# Shaping a minibinder against a four-helix bundle protein

The binder covers a surface made of two helical stretches and their adjoining loops, where aromatic and aliphatic side chains lie among charged ones. This surface belongs to the target, a four-helix bundle protein from Leptolyngbyaceae.

Target sequence: MGQNFATAYAMNYQPEGYKDLIAYQLAFNESMRLYWVLPMLPDEEDSLLAAKLVEGSRLVCSYLAEAWENRRSRELFVAKLNTAEAKVAAMQTWIAFAVECGYLPVEDGQMHCDLYGDVLVEIGRLVQTAAVVVNLAG

Starting binder, 74 residues: MLSPEERARFERMRRGARRFVRRAFGGDREALREALEAAREIPEEEALERYATAEPGSREWKIAYLRIYLPYLE

The predicted pose of the binder on its target:
Amino acid sequence: MGQNFATAYAMNYQPEGYKDLIAYQLAFNESMRLYWVLPMLPDEEDSLLAAKLVEGSRLVCSYLAEAWENRRSRELFVAKLNTAEAKVAAMQTWIAFAVECGYLPVEDGQMHCDLYGDVLVEIGRLVQTAAVVVNLAG
Amino acid sequence: MLSPEERARFERMRRGARRFVRRAFGGDREALREALEAAREIPEEEALERYATAEPGSREWKIAYLRIYLPYLE
């Protein structure tokens, strides 16, 4: 059942490069939103938390690009996707800290966490279709 | 009205919002005035949606930000 859905999805989804991955596009846009909001942090953009947010958001994007470049090996592809998933969870945690410390309004923090939730959904779809993506993107 | 902790949190948000304005508009007072006028006409729910979907850094996205942060800018 689930493999049949993943196979149908992959046959209609033919990325030509890592920038065509929906997960990458969502992660990149979120990294740019976080870049723009850095001036909002009280610690004059100097805080360790701001640095972690910027660095982590960019690492999510680079791990997705690396996964794509390892796509001919299902094992390497999935391993790099799992690394990206772990970094997204770290991002959501650091955003929660920013809210609790009063650097972001609750509504904004929730929205950024939800946007990273969308990234996780798309990474999950890539993991589910890994065998098909490897063969088609080839 | 606001507790000392609530006042400190509000002031942190205000400083952040003002810093964003300087970065996004670079001291162009006319561009900022026009964007604030546009922001005031958008319901908060619509601004939240635009903030999540518009291209980051675009004029549309910046207007959505201003609508969300109006309480800290006025």
């Amino acid at each position: 059942m689930g493999q049949n859905f993943a196979t149908a999805y992959a046959m209609n989804y033919q990325p030509e490069g890592y920038k065509d991955l929906i997960a990458y596009q969502l992660a990149f846009n979120e990294s740019m939103r976080l870049y723009w909001v850095l001036p909002m942090l009280p610690d004059e953009e100097d805080s360790l938390l701001a640095a972690k947010l910027v660095e982590g958001s960019r690492l999510v994007c680079s791990y997705l690009a690396e996964a794509w470049e390892n796509r001919r090996s299902r094992e390497l592809f999935v391993a790099k996707l799992n690394t990206a998933e772990a970094k997204v969870a770290a991002m959501q945690t650091w955003i929660a800290f920013a809210v609790e410390c009063g650097y972001l309004p609750v509504e904004d923090g929730q929205m950024h966490c939800d946007l990273y939730g969308d990234v996780l959904v798309e990474i999950g779809r890539l993991v589910q279709t890994a065998a098909v993506v490897v063969n088609l993107a080839g | 009205m606001l507790s000392p902790e609530e006042r400190a949190r509000f002031e942190r948000m205000r400083r952040g919002a003002r810093r964003f304005v300087r970065r996004a508009f670079g001291g162009d007072r006319e561009a900022l005035r026009e964007a604030l006028e546009a922001a005031r006409e958008i319901p908060e729910e619509e601004a939240l949606e635009r903030y999540a979907t518009a291209e980051p850094g675009s004029r549309e996205w910046k207007i959505a930000y201003l609508r969300i942060y109006l309480p800290y800018l006025e």

All structures and outcomes here are computed, and none is confirmed by experiment. Each candidate mutates the working design, the best binder so far, which is initially the starting sequence.

## Candidate 1

Binder Pro56, in a loop, rests against target Asn29, Met32 and Arg33. Is Pro56 to Leu harmful or helpful?

Prediction: Harmful, apparently. The binder can no longer be placed reliably. Proline's rigid ring may shape the loop to fit the target helix.

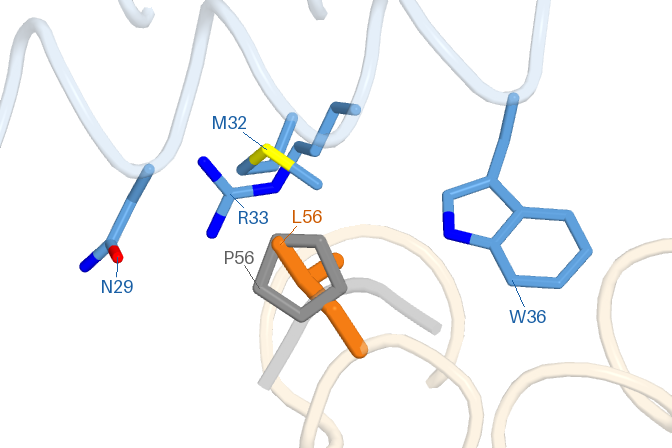
Pro56 to Leu near target Asn29, Met32, Arg33 and Trp36, with the old side chain gray, the new orange and target residues blue. These views use one predicted model apiece and draw its polar contacts as dashes; the text follows the consensus of the predictions, so the two can differ.

## Candidate 2

Phe20, in binder helix 1, contacts target Trp36. With Phe20 to Tyr, would you expect a stronger or weaker binder?

Prediction: Neither; comparable to before. Tyrosine only grazes target Trp36 and Pro39, though new hydrogen bonds elsewhere may compensate. Phe20 stays.

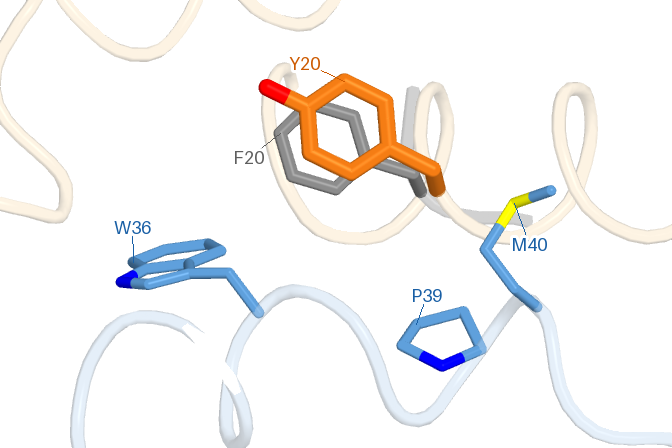
Phe20 to Tyr beside target Trp36, Pro39 and Met40.

## Candidate 3

Gly16, in binder helix 1, has no consistent target partner. Does Gly16 to Ala reduce predicted affinity?

Prediction: No, it stays about level. The added methyl meets target Met40, while binder Arg23 loses its hydrogen bond to target Tyr35, perhaps cancelling any gain. Gly16 remains.

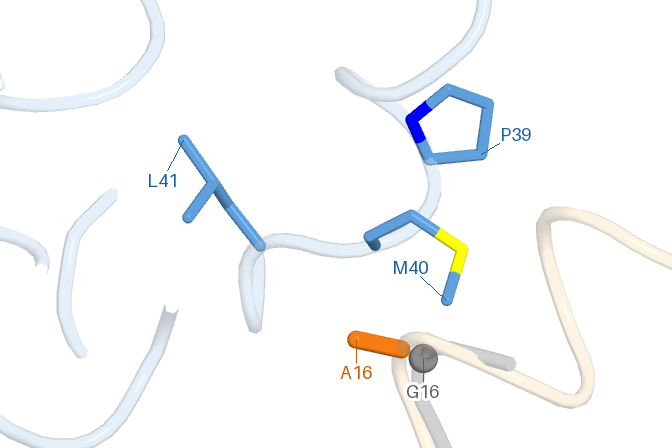
Gly16 to Ala near target Pro39, Met40 and Leu41.

## Candidate 4

Binder Ala54, in a loop, just brushes target Arg33. Is Ala54 to Tyr harmful or helpful?

Prediction: Neither, apparently. The larger ring also only skims Arg33, suggesting that this position offers little access to the target. The mutation is dropped.

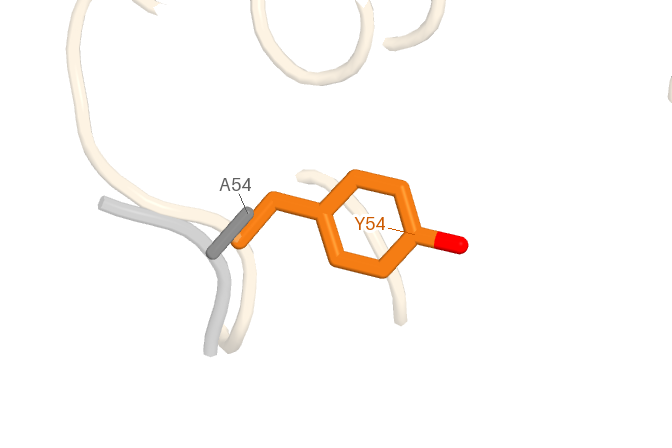
Ala54 to Tyr, with no target residue close enough to draw.

## Candidate 5

Trp61, in binder helix 4, lies against target Arg33 and Trp36. Would you expect Trp61 to Lys to give stronger or weaker binding?

Prediction: Much weaker. No dependable arrangement of the complex emerges. The likely cause is lost aromatic packing, compounded by a positive charge near Arg33.

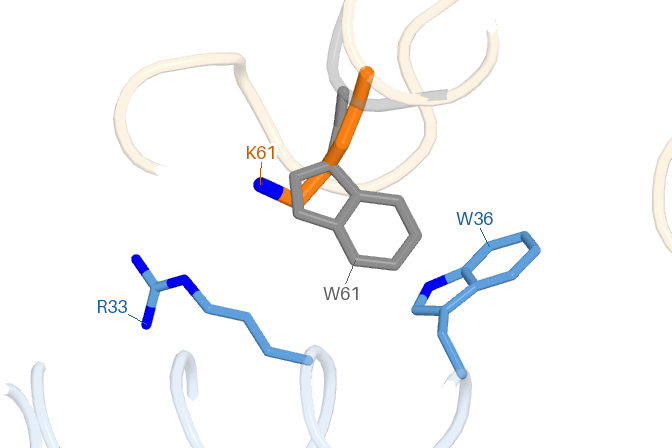
Trp61 to Lys beside target Arg33 and Trp36.

## Candidate 6

Arg19, in binder helix 1, leans on target Pro39. Does Arg19 to Asn reduce modelled affinity?

Prediction: No, it changes little. The shorter asparagine hardly reaches Pro39, so that contact seems dispensable here. The working design is unchanged.

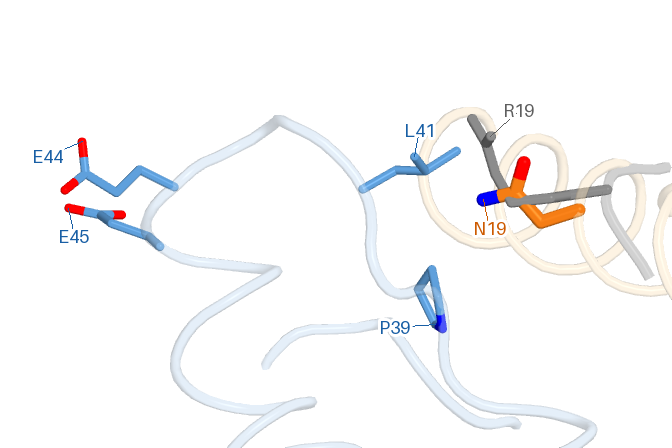
Arg19 to Asn near target Pro39, Leu41, Glu44 and Glu45.

## Candidate 7

Binder Ala24 in helix 1 and Lys62 in helix 4 both touch target Trp36. Is Ala24 to Val together with Lys62 to Glu harmful or helpful?

Prediction: Harmful, apparently. The binder's placement becomes uncertain. Valine might crowd Trp36, or glutamate might suit its ring poorly, but neither mutation is tested alone.

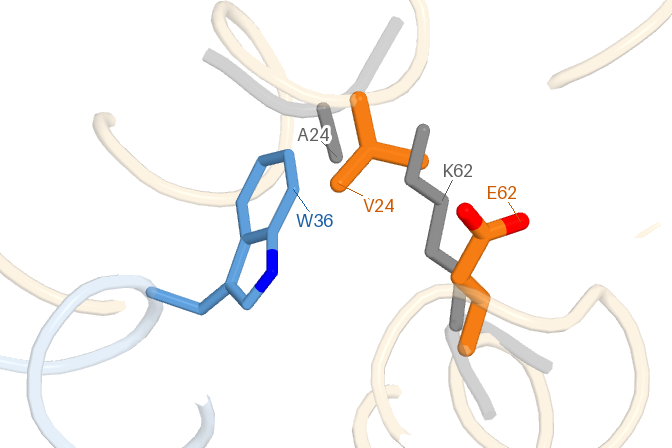
Ala24 to Val and Lys62 to Glu around target Trp36.

## Candidate 8

Arg23, in binder helix 1, contacts target Trp36 and hydrogen-bonds to the backbone of target Tyr35. With Arg23 to Val, is predicted binding stronger or weaker?

Prediction: Neither; much as before. Valine settles against target Pro39, and binder Arg19 gains a hydrogen bond to the target Met40 backbone, plausibly an even trade. Arg23 stays.

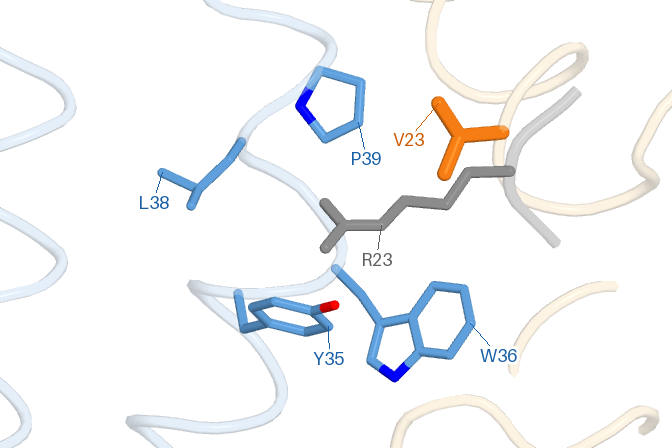
Arg23 to Val near target Tyr35, Trp36, Leu38 and Pro39.

## Candidate 9

Binder Arg19 still rests on target Pro39. Does Arg19 to Thr reduce computed affinity?

Prediction: No, it holds roughly steady. Threonine contacts target Met40 instead, and binder Tyr51 gains a hydrogen bond to target Asp108. Small polar residues seem tolerated here, but arginine is retained.

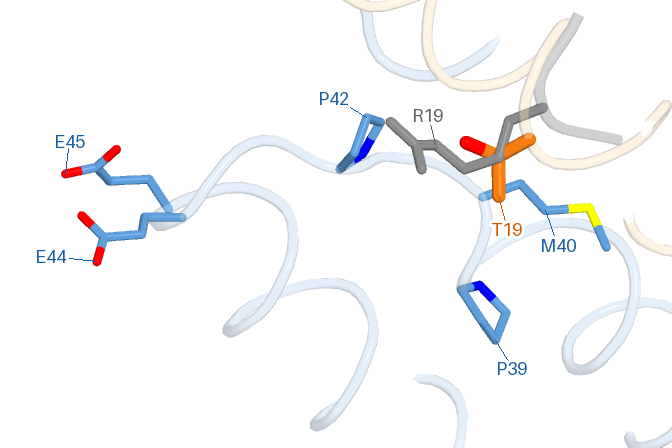
Arg19 to Thr near target Pro39, Met40 and Pro42.

## Candidate 10

Binder Ala24 sits against target Trp36. Is Ala24 to Gly harmful or helpful?

Prediction: Neither, apparently. Glycine keeps only faint contact with the ring, suggesting that alanine's methyl contributes little. The working design keeps Ala24.

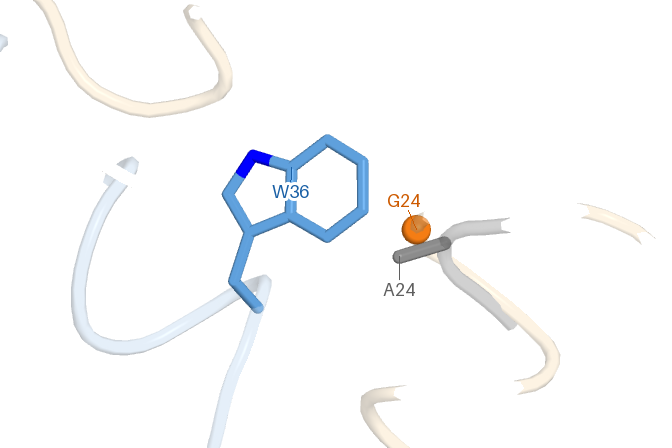
Ala24 to Gly beside target Trp36.

## Candidate 11

Binder Gly16 lacks a regular partner. Ala52, in binder helix 3, touches target Met111 and Leu115, and its backbone hydrogen-bonds to target Arg33. Would you expect Gly16 to Phe plus Ala52 to His to strengthen or weaken binding?

Prediction: Neither; the result is comparable. Phenylalanine reaches target Gly102, Tyr103 and Leu104, while binder Arg9 leaves Gly102. Histidine keeps the backbone bond and Leu115 but loses Met111. Gains and losses may balance, and neither mutation is kept.

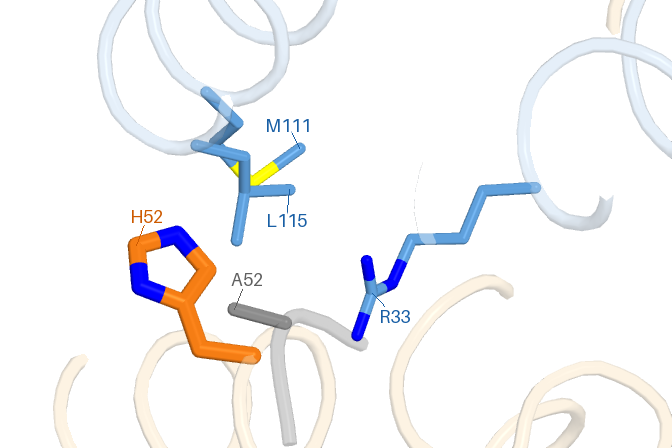
Ala52 to His near target Arg33, Met111 and Leu115.

## Candidate 12

Tyr65, in binder helix 4, makes no lasting target contact. Does Tyr65 to Met reduce predicted affinity?

Prediction: No, it raises it, and Met65 joins the working design. Methionine nestles against target Val37, probably because a flexible nonpolar chain fits where the stiff ring does not. Binder Phe20 loses contact with target Trp36. Binder Arg19 and Tyr51 gain hydrogen bonds, but these also appear in candidates that bring no improvement.

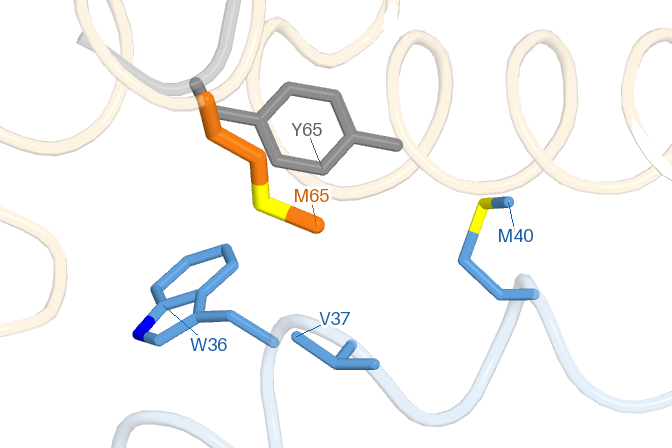
Tyr65 to Met near target Trp36, Val37 and Met40.

## Candidate 13

Binder Arg19 now touches target Pro39 and hydrogen-bonds to the target backbone at Pro39, Met40 and Leu41. Is Arg19 to Trp harmful or helpful?

Prediction: Harmful, apparently. Tryptophan spreads over target Val37, Leu38, Pro39 and Leu41, and binder Arg15 gains a salt bridge to target Asp46. However, the backbone bonds vanish, and binder Arg23, Leu48 and Tyr51 lose contacts. Since asparagine and threonine are tolerated in the starting design, bulk that shifts the interface may be the problem.

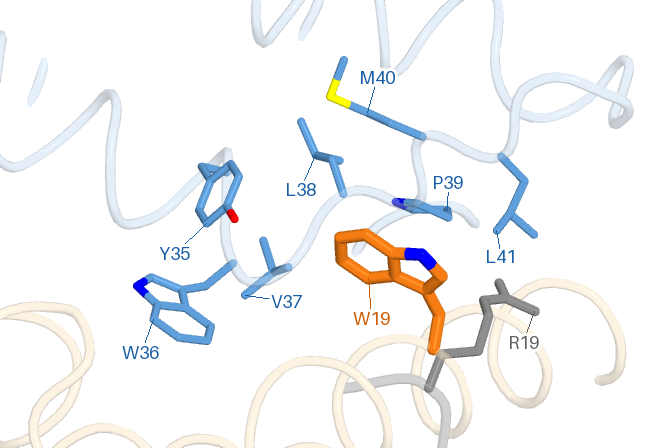
Arg19 to Trp alongside target Tyr35 through Leu41.

## Candidate 14

Binder Trp61 still presses against target Arg33 and Trp36. With Trp61 to Phe, would you expect a stronger or weaker binder?

Prediction: Stronger, so Phe61 is carried forward. It keeps both partners, while binder Met65 reaches target Trp36 and binder Leu48 shifts from target Met111 to Asp108. Binder Glu44 also moves away from the like-charged target Glu107. The smaller ring may preserve aromatic packing while letting its neighbours settle.

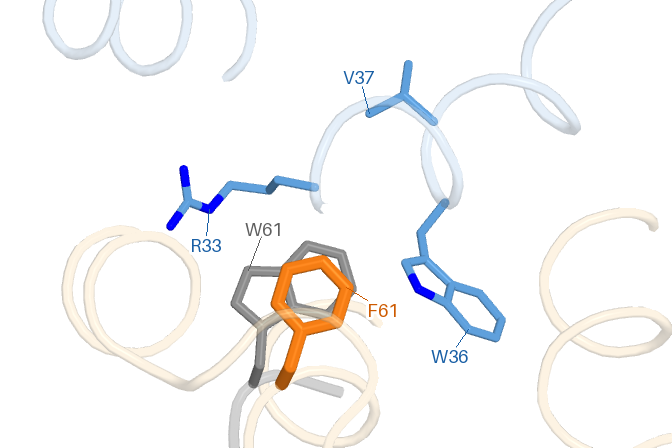
Trp61 to Phe near target Arg33, Trp36 and Val37.

## Candidate 15

Binder Phe61 now contacts target Arg33 and Trp36. Does Phe61 to Asn reduce modelled affinity?

Prediction: Yes, it reduces it. Asparagine loses Arg33 and scarcely meets Trp36. Together with the lysine result, this suggests that the position needs a broad nonpolar face. Phe61 stays.

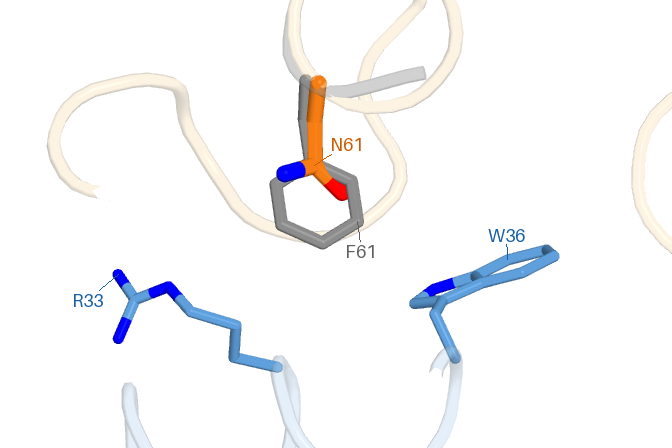
Phe61 to Asn beside target Arg33 and Trp36.

## Candidate 16

Arg9, in binder helix 1, touches target Gly102 and hydrogen-bonds to the target Val99 backbone. Binder Lys62 lies against target Trp36. Is Arg9 to Tyr together with Lys62 to Ile harmful or helpful?

Prediction: Helpful, apparently, and both are kept. Tyrosine retains Gly102 without the hydrogen bond, and isoleucine retains Trp36. Binder Leu48 regains target Met111, while binder Ala24 leaves Trp36. Nonpolar isoleucine may suit that ring better than lysine, but either mutation could account for the gain.

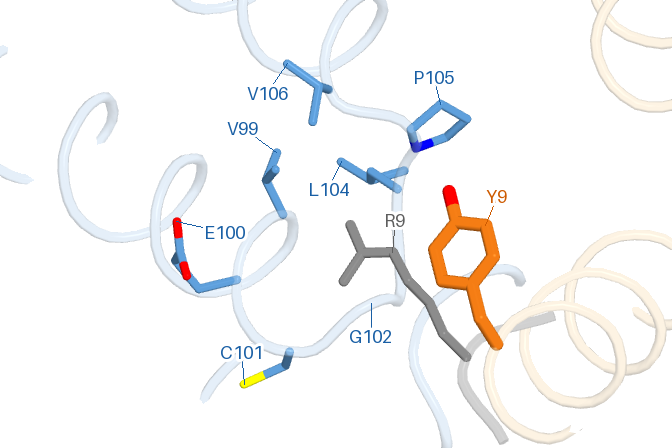
Arg9 to Tyr near target Val99, Cys101, Gly102 and Pro105.

## What this target wants from a binder

Candidate 16 is the best overall, predicted to bind far better than the start. It combines Arg9 to Tyr, Trp61 to Phe, Lys62 to Ile and Tyr65 to Met.

Final sequence: MLSPEERAYFERMRRGARRFVRRAFGGDREALREALEAAREIPEEEALERYATAEPGSREFIIAMLRIYLPYLE

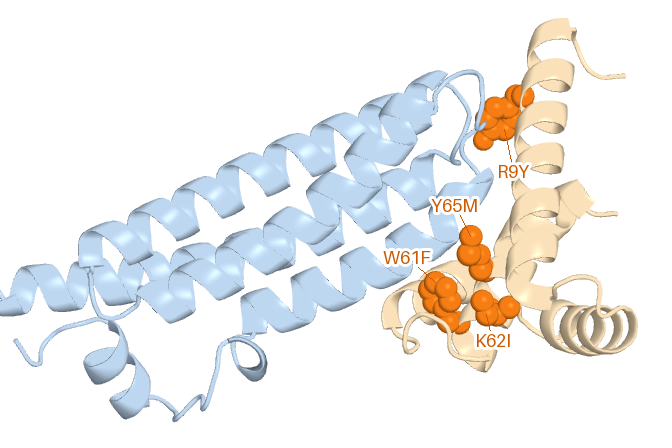
The final complex, with the target pale blue, the binder pale orange and side chains that differ from the start as orange spheres.

The predictions favor a nonpolar cluster around target Trp36: a compact aromatic at binder position 61, flexible methionine at 65, and isoleucine at 62, the last supported only alongside Tyr9. They also favor keeping binder Pro56 against target Asn29, Met32 and Arg33.

Binder Arg12, Met13, Leu48, Tyr51 and Tyr69 cover the target stretch from Cys101 to His112 with nonpolar contacts and hydrogen bonds, though no candidate tests them. Binder positions 16, 20, 23, 24 and 54 accept the single mutations tried without benefit, and position 19 accommodates arginine or a small polar residue.

The predictions disfavor lysine or asparagine at binder position 61, leucine at 56, tryptophan at 19, and Val24 paired with Glu62. Added bulk and new contacts do not by themselves improve modelled binding; the fit around target Arg33, Trp36 and Val37 appears to matter more.